The target is a DUF7674 domain-containing protein from Chamaesiphon, possibly a single domain of it: MDYIQIDRTNCMEIILLNFPAFQDRWDVHVADWHPSLPRPIALDISEFADFAIDTICVQNQPEIAKIAATIEMMLQQGDSIVEYAFRTMFLEQIAARSQRTGFDLDVFTSQLQPLGWYYWQDLDRQVSIHPL

The starting design is a minibinder of 85 residues: MKYIDFKGKLVQVKNPEKRGKGFFIVFGLYDEETGELVFKILPINDKVARIRVFEGNEVKEKLVSAEKVLSMSDEELLELAEEVA

Modelled complex:
Amino acid sequence: MDYIQIDRTNCMEIILLNFPAFQDRWDVHVADWHPSLPRPIALDISEFADFAIDTICVQNQPEIAKIAATIEMMLQQGDSIVEYAFRTMFLEQIAARSQRTGFDLDVFTSQLQPLGWYYWQDLDRQVSIHPL
Amino acid sequence: MKYIDFKGKLVQVKNPEKRGKGFFIVFGLYDEETGELVFKILPINDKVARIRVFEGNEVKEKLVSAEKVLSMSDEELLELAEEVA
């Protein structure tokens, strides 16, 4: 059994290896942050969410499928920090952006695996639990 | 990406544009004691927005008026997020 845990130290390295097209956006993101301050992992994952949104918008189905598989791995093998960041900085960001721009989410949501799909559906349940 | 000075701390603002449903605002704040604070404000629908505050291993959240949040400045949003923290 593989014992490798995904945490804040290796999460983005795995993403960069799997998504070479993300490298240019990553380089800009890192350059925009203060060189002497630690960079929050939630901001790193939010940047990958913007990459995923662009990929969904252009309907690059093979890349979208790879994104869906990668987030399933992150949700399954990530520690609590990584898992929570993918739920809140990745999945919620995609959902909110789609509502604003109206791009077709079916190509993405149809490829979500069990944990990704569970947390995608959980977004609507959270609103139902906390009415104003 | 935008930076603002908030109470002597540098805050990085991602997606500072506040318009329509489905936008989001993310603030990243360096704190020497905790290392990082991340505030996320997300309008869920016409009436409701969610604020999440990450501090170490703790997460706090609150539902607030979307109409109110959409009209607030970045500084006002940071004040609101700090009250949730």
């Amino acid at each position: 059994m593989d014992y490798i845990q995904i945490d804040r130290t290796n999460c983005m390295e795995i993403i960069l290896l799997n998504f070479p097209a993300f490298q240019d956006r990553w380089d800009v993101h890192v350059a925009d942050w203060h060189p002497s301050l630690p960079r929050p992992i939630a901001l790193d994952i939010s940047e990958f969410a913007d990459f995923a949104i662009d990929t969904i918008c252009v309907q690059n189905q093979p890349e979208i499928a790879k994104i869906a598989a990668t987030i399933e791995m992150m949700l399954q093998q990530g520690d609590s920090i990584v898992e929570y960041a993918f739920r809140t900085m990745f999945l919620e960001q995609i959902a909110a952006r789609s509502q604003r721009t109206g791009f077709d989410l079916d190509v993405f949501t149809s490829q979500l695996q069990p944990l990704g799909w569970y947390y995608w559906q959980d977004l609507d349940r959270q609103v139902s639990i906390h009415p104003l | 990406m935008k930076y603002i000075d908030f109470k002597g701390k540098l805050v990085q603002v991602k997606n500072p544009e506040k318009r329509g449903k489905g936008f989001f605002i993310v603030f990243g704040l360096y704190d020497e004691e905790t290392g990082e604070l991340v505030f996320k404000i997300l309008p869920i629908n016409d009436k409701v927005a969610r604020i999440r505050v990450f501090e170490g291993n703790e997460v706090k959240e609150k539902l607030v008026s979307a109409e109110k949040v959409l009209s607030m400045s970045d500084e006002e949003l940071l004040e609101l997020a700090e009250e949730v923290a």

The site considered here is mostly helical, with adjoining loops, and mixes aromatic, aliphatic and charged side chains. All structures and binding outcomes below are computed; none has been measured. Each step changes the binder and is compared with the baseline, the best design up to that point. The first baseline is the starting design, which the prediction cannot place reliably on the target.

Step 1 combines Leu10→Gln in strand 2, Lys14→Gly in a loop and Tyr30→Phe in strand 3. None of the original residues has an assignable contact. According to the model, the combination likely diminishes binding. The placement remains uncertain, and the losses of a hydrophobic side chain, a positive charge and a hydroxyl cannot be weighed separately.

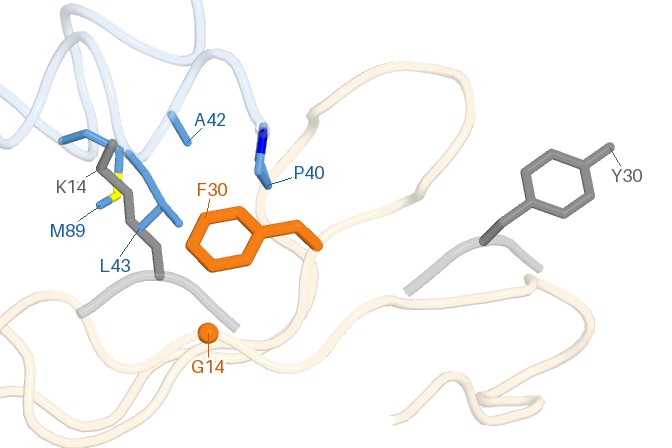
Tyr30→Phe and Lys14→Gly near target Pro40, Ala42, Leu43 and Met89, with the old binder overlaid on the new pose, old side chains in gray, new ones in orange and target residues in blue. Throughout, dashed lines are the polar contacts of just the one model drawn; the discussion ignores those that don't recur across predictions.

Step 2, Val26→Lys, puts a long, charged side chain in strand 3, where the valine has no known partner. Its predicted effect is to lower affinity. No reliable interface appears, though valine's general preference for strands may be relevant.

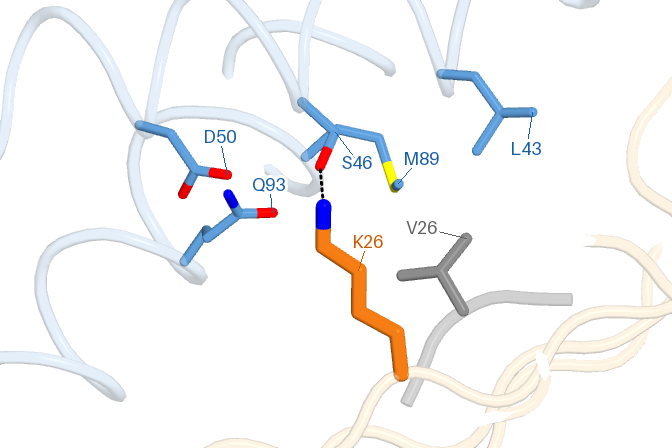
Val26→Lys with target Leu43, Ser46, Asp50, Met89 and Gln93.

Step 3, Phe54→Tyr, adds a hydroxyl to a strand 5 ring whose contacts are undefined. It yields a binder expected to grip the target less firmly than the baseline. The complex is too uncertain to show why.

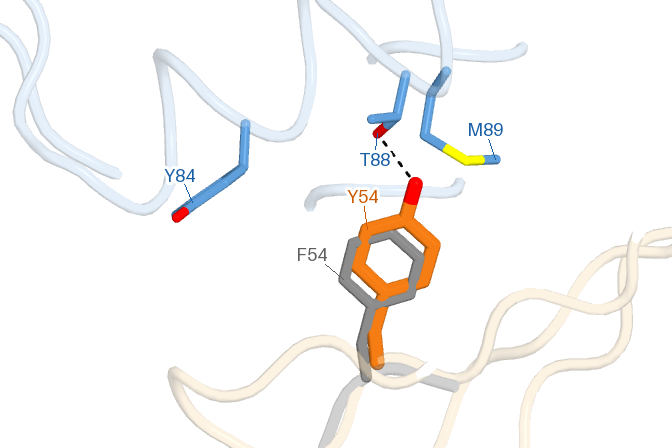
Phe54→Tyr with target Tyr84, Thr88 and Met89.

Step 4 makes Arg19→Gln in a loop together with Val48→Leu and Arg50→Ala in strand 5, all at positions without established contacts. The computed binding call is weaker than the baseline. Two positive charges go and one aliphatic side chain grows, but the binder still does not settle, and no single change can be blamed.

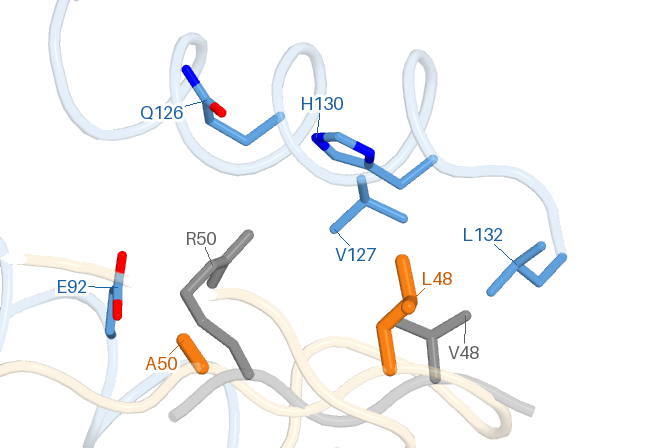
Val48→Leu and Arg50→Ala with target Glu92, Val127, His130 and Leu132.

Step 5, Glu17→Asp, shortens an acidic loop residue that has no identified partner. Predicted binding is probably indistinguishable from the baseline. The charge is conserved, the placement stays unresolved, and the change is not carried forward.

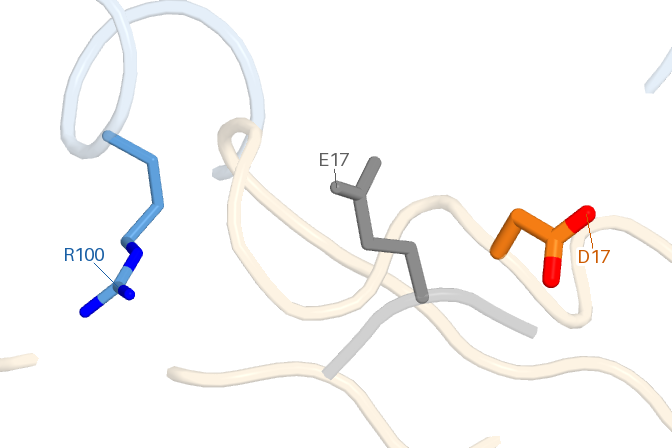
Glu17→Asp with target Arg100.

Step 6, Leu63→Glu, replaces a hydrophobic residue in strand 6, so far without a defined contact, with an acid. For this binder, the modelled association is disfavored relative to the baseline. There is no dependable interface from which to read a cause.

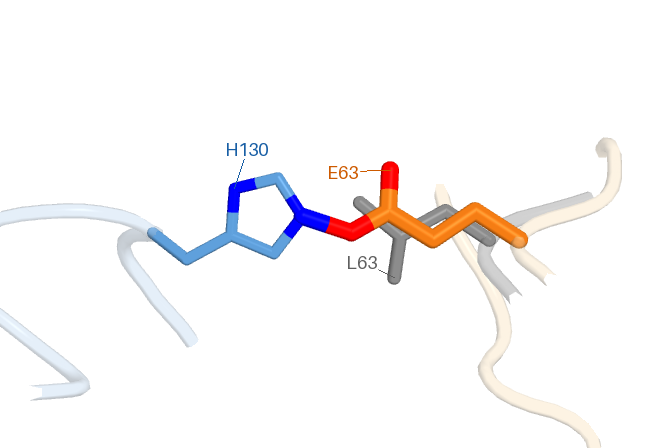
Leu63→Glu near target His130, with the old binder overlaid on the new pose.

Step 7, Gln12→Leu, makes a polar position in strand 2 hydrophobic; the glutamine has no assigned contact. The model indicates that this likely reduces binding. The added nonpolar surface does not fix the binder in place, and the decline is unexplained.

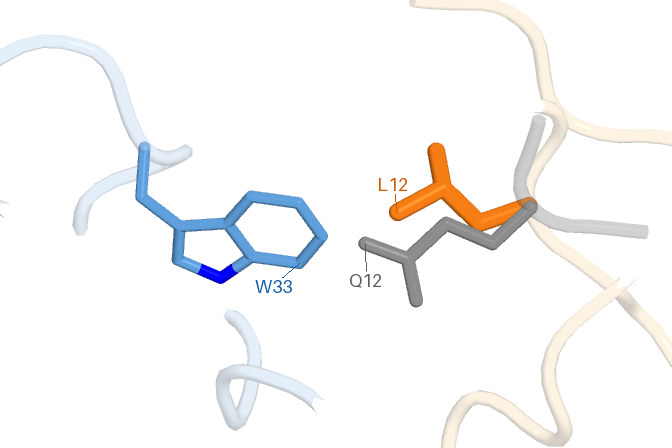
Gln12→Leu near target Trp33, with the old binder overlaid on the new pose.

Step 8, Leu42→Val, trims a strand 4 side chain whose partners are unknown. The change lowers computed affinity. Valine has less reach than leucine, but the docking is too doubtful to tie the result to a lost contact.

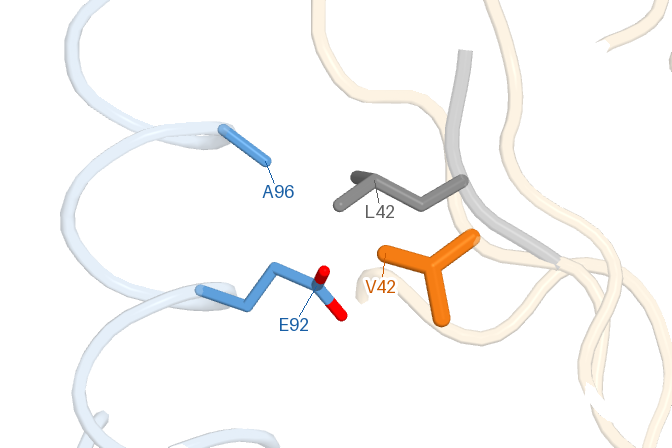
Leu42→Val with target Glu92 and Ala96.

Step 9, Arg19→Gly, removes a loop side chain with no established contact. The resulting binder is predicted to hold the target less firmly. Both replacements of Arg19 give up its charge, although the earlier one had companions and neither provides a trustworthy structure.

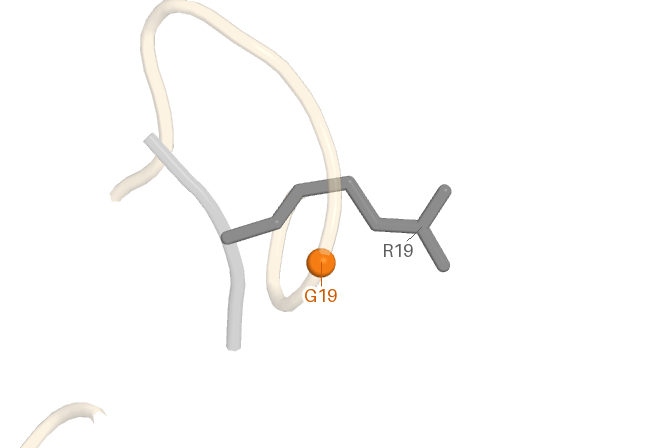
Arg19→Gly, with the old binder overlaid on the new pose and no target residue close enough to draw.

Step 10, Phe54→Gln, exchanges the strand 5 ring, still without known partners, for an amide. The call from the model is weakened binding, again with an uncertain placement. Since tyrosine also does worse, this position may prefer a wholly nonpolar side chain. The starting design remains the baseline.

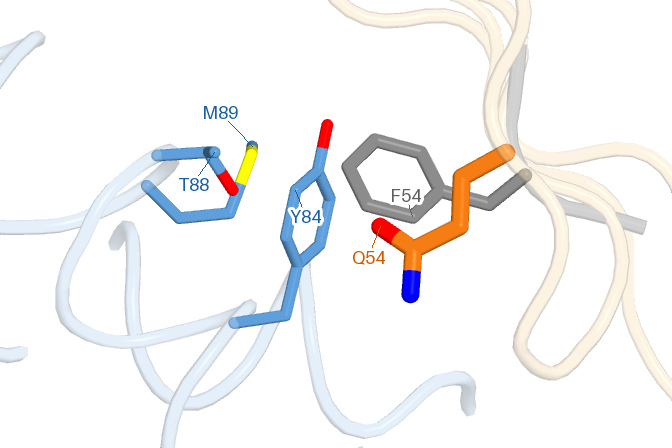
Phe54→Gln with target Tyr84, Thr88 and Met89.

Step 11, Gly28→Val, adds a branched side chain in strand 3, where the glycine has no assignable contact. Predicted binding is probably far tighter than the baseline. The binder now takes a defined position, with Val28 resting against target Trp33. Valine plausibly helps in two ways, by offering nonpolar surface to the indole ring and by steadying a strand that glycine leaves flexible. This design becomes the baseline.

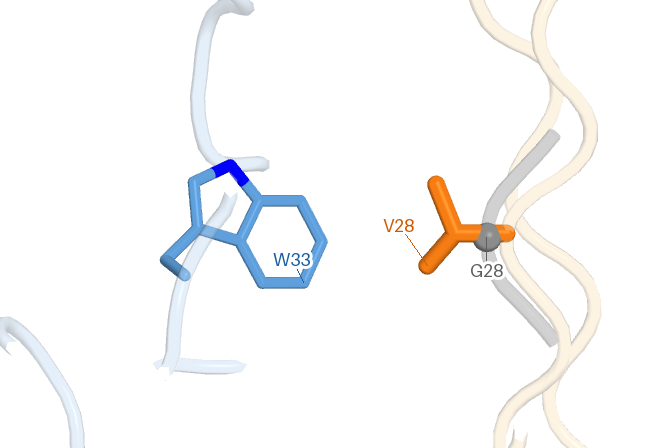
Gly28→Val with target Trp33, the old binder overlaid on the new pose.

Step 12, Tyr30→Pro, alters a residue further along strand 3 that lies against target Leu37. With proline, association is computed to be less favorable than in the baseline. Pro30 keeps no persistent contact with the target, although binder Arg52 picks up one with target Thr88. The loss of the ring probably matters, and proline, lacking a backbone NH, may also disturb the sheet. Tyr30 is retained.

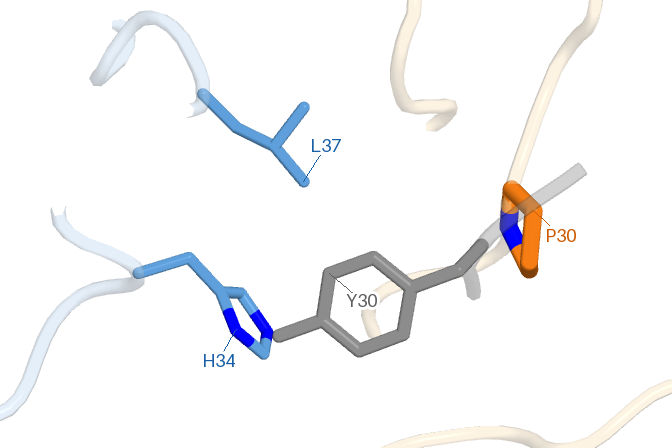
Tyr30→Pro with target His34 and Leu37.

Step 13 brings together Phe24→Asp and Asn57→Asp, both in loops, and Val59→His in strand 6. In the baseline, Phe24 contacts target Ser46 and Gln93, Asn57 contacts target Ile81, and Val59 contacts target Tyr84. The model suggests that the set greatly enhances binding.

Asp57 stays against Ile81 while adding a salt bridge to target Arg8 and a hydrogen bond to the backbone of target Ile41. His59 both touches Tyr84 and hydrogen-bonds to it, whereas Asp24 only grazes target Gln93 and Arg97. Elsewhere, binder Glu36 meets target Trp33 and binder Arg52 meets target Thr88, while binder Val26 draws away from target Leu43. The new polar pairings are a likely source of the gain, but this step alone cannot apportion it. All three changes enter the baseline.

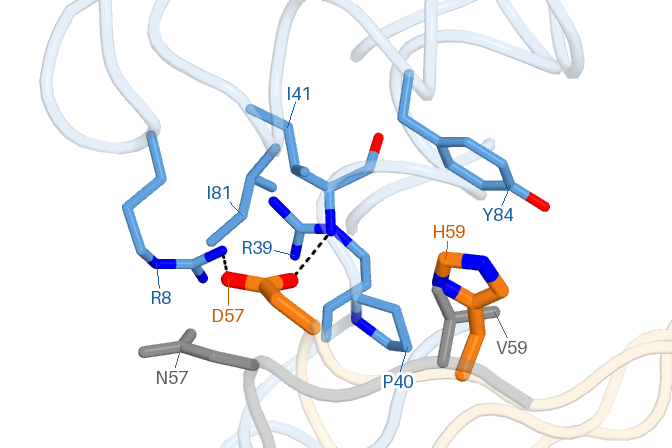
Asn57→Asp and Val59→His with target Arg8, Ile41, Ile81 and Tyr84.

Step 14, Asp57→Asn, reverts only the residue that engages target Arg8, Ile41 and Ile81. The effect is a large drop in predicted affinity. Asn57 still touches Ile81 and finds a hydrogen bond to target Ser80, but the links to Arg8 and Ile41 are gone. Binder Lys14 also loses its salt bridge and backbone hydrogen bond with target Asp32, and binder Lys40 its hydrogen bond with target Ser46. Because the two side chains are nearly the same size, the result points to the negative charge as an anchor for the wider interface. Asp57 stays.

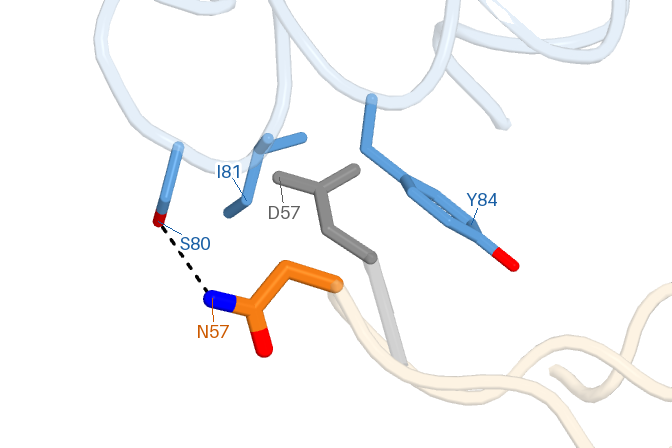
Asp57→Asn with target Ser80, Ile81 and Tyr84, the old binder overlaid on the new pose.

Step 15 combines Asp57→Asn with His59→Val and Leu63→Glu. Asp57 has the partners just described, His59 bonds to target Tyr84, and Leu63 leans on target His130. The three yield a binder expected to grip far less firmly than the baseline.

Asn57 touches Ile81 and hydrogen-bonds to Arg8, but cannot form a salt bridge. Val59 keeps contact with Tyr84 without the hydrogen bond, and Glu63 has no lasting partner. Binder Glu36 and Phe54 also part from target Trp33 and Pro40, respectively. A neutral bond to Arg8 appears insufficient here, and since Asp57→Asn is very costly alone, the shares of the other two changes are unknown. None is kept.

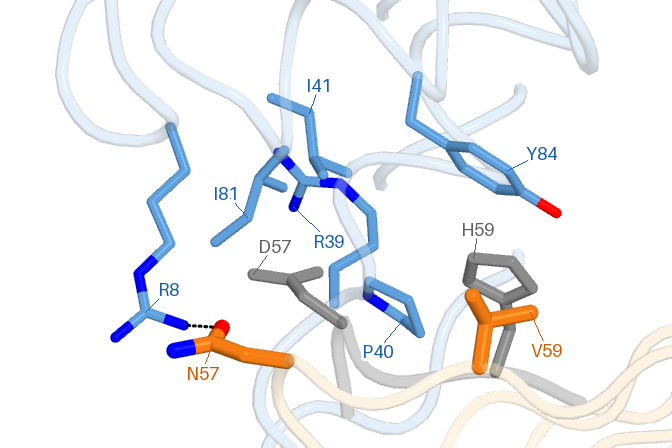
Asp57→Asn and His59→Val with target Arg8, Ile41, Ile81 and Tyr84.

Step 16, Ile44→Lys, places a positive charge on a loop residue that sits against target Glu92 and Val127. The computed call is binding much weaker than the baseline. Lys44 forms a salt bridge with Glu92 but gives up Val127. Distant contacts lapse as well, including binder Phe54 with target Pro40 and the hydrogen bonds from binder Lys14 and Asp57 to the target backbone. Isoleucine's nonpolar fit seems to be worth more than the new ion pair, perhaps because it helps seat the whole binder. Ile44 is retained.

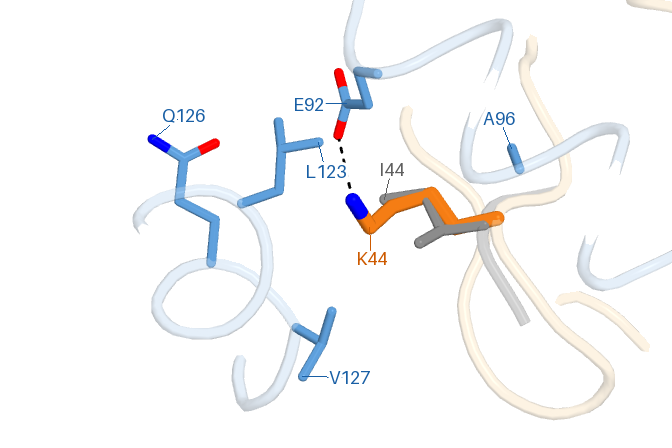
Ile44→Lys with target Glu92, Ala96, Gln126 and Val127.

Step 17 joins Ile44→Lys and Asp57→Asn to Arg52→Phe in strand 5. Ile44 and Asp57 have their baseline partners, while Arg52 hydrogen-bonds to target Tyr84, lies along Thr88 and Met89, and forms a salt bridge with Glu92. This variant is predicted to be far looser than the baseline.

The binder shifts on the target. Lys44 only brushes target Ala96 and Gln99, Phe52 contacts just Glu92, and Asn57 has no stable partner. A new salt bridge between binder Asp24 and target Arg97 does not make up the difference. Two of these changes are each very damaging alone, so little can be inferred about phenylalanine at position 52. The baseline stands.

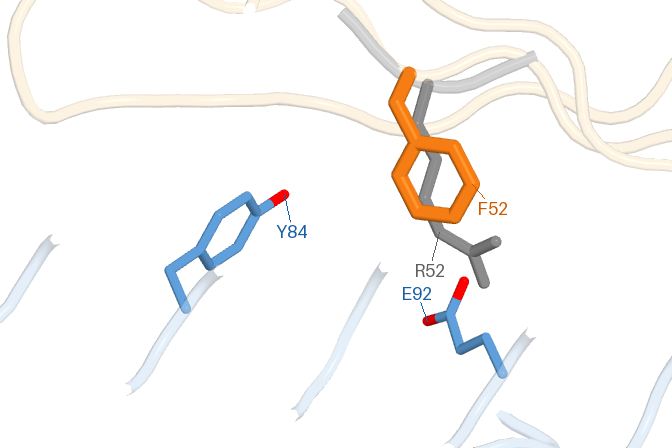
Arg52→Phe with target Tyr84 and Glu92, the old binder overlaid on the new pose.

Step 18, Arg52→Tyr, changes only the arginine that spans target Tyr84, Thr88, Met89 and Glu92. For the binder carrying it, the modelled association is favored over the baseline. Tyr52 nestles against Tyr84, Thr88 and Met89 and hydrogen-bonds to Glu92. Binder Asp24 gains a salt bridge with target Arg97, and binder Glu61 comes against Tyr84. The ring probably covers this largely uncharged patch better than a flexible arginine, while its hydroxyl preserves a polar link to the glutamate. The change joins the baseline.

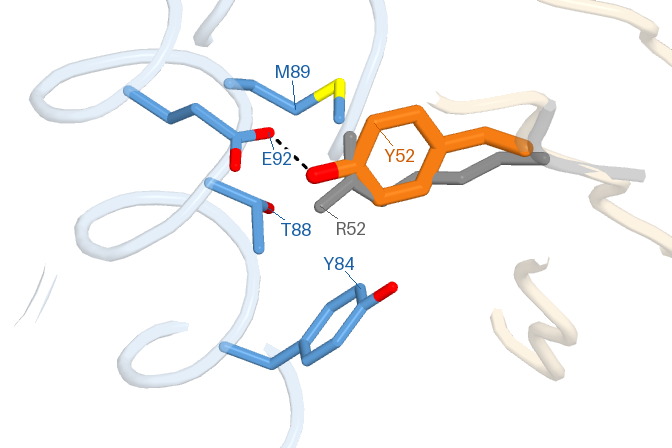
Arg52→Tyr with target Tyr84, Thr88, Met89 and Glu92.

Step 19, Val26→Tyr, enlarges a strand 3 residue that makes only glancing contact with target Leu43. By the model's account, this sharply diminishes binding. Tyr26 touches target Leu43 and Ser46 and hydrogen-bonds to Ser46 and Gln93. However, binder Gly22 loses its backbone hydrogen bond with target Arg97, binder Leu42 leaves Gln93, and binder Lys14 loses its bond to the backbone of target Asp32. The ring may wedge the surfaces apart, gaining local contacts at the expense of others. Lysine also did worse here, consistent with room for only a compact side chain. Val26 stays.

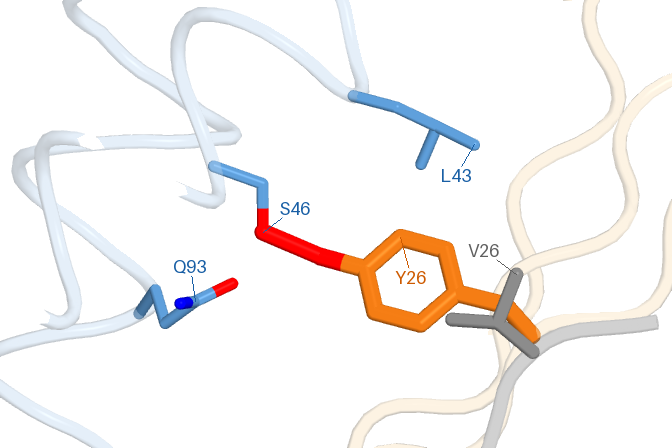
Val26→Tyr with target Leu43, Ser46 and Gln93.

The best design overall is that of step 18, carrying Phe24→Asp, Gly28→Val, Arg52→Tyr, Asn57→Asp and Val59→His. It has a confidently modelled interface and is predicted to bind far better than the starting design.

Its sequence is: MKYIDFKGKLVQVKNPEKRGKGFDIVFVLYDEETGELVFKILPINDKVARIYVFEGDEHKEKLVSAEKVLSMSDEELLELAEEVA

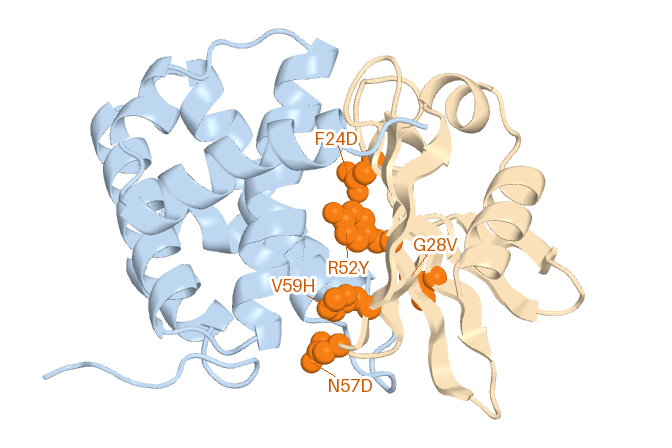
The final complex, with the target in pale blue, the binder in pale orange and the side chains that differ from the start as orange spheres.

For this target, the predictions favor a sheet with a largely nonpolar face, held by charged residues in the loops. The best-supported binder features are valine at 28 against target Trp33, aspartate at 57 facing target Arg8 and the Ile41 backbone, isoleucine at 44 against target Val127, and tyrosine at 52 covering target Tyr84, Thr88 and Met89 while bonding to Glu92. Tyrosine is also preferred to proline at 30, beside target His34 and Leu37.

Other features rest on less direct evidence. Binder Phe54 lies on target Pro40, Ala42 and Met89, Leu42 on target Glu92, Gln93 and Ala96, and Leu63 on target His130; single replacements at these positions scored worse, but before the binder had a defined position. Binder His59 bonds to target Tyr84, and binder Lys14, Asp24 and Arg50 pair with target Asp32, Arg97 and Glu92, respectively, though none was tested alone.

The predictions argue against glycine at 28, proline at 30, a neutral amide at 57, lysine at 44 and long or bulky side chains at 26. A new salt bridge or hydrogen bond is not enough to recommend a change if it displaces nonpolar contact or loosens the rest of the interface.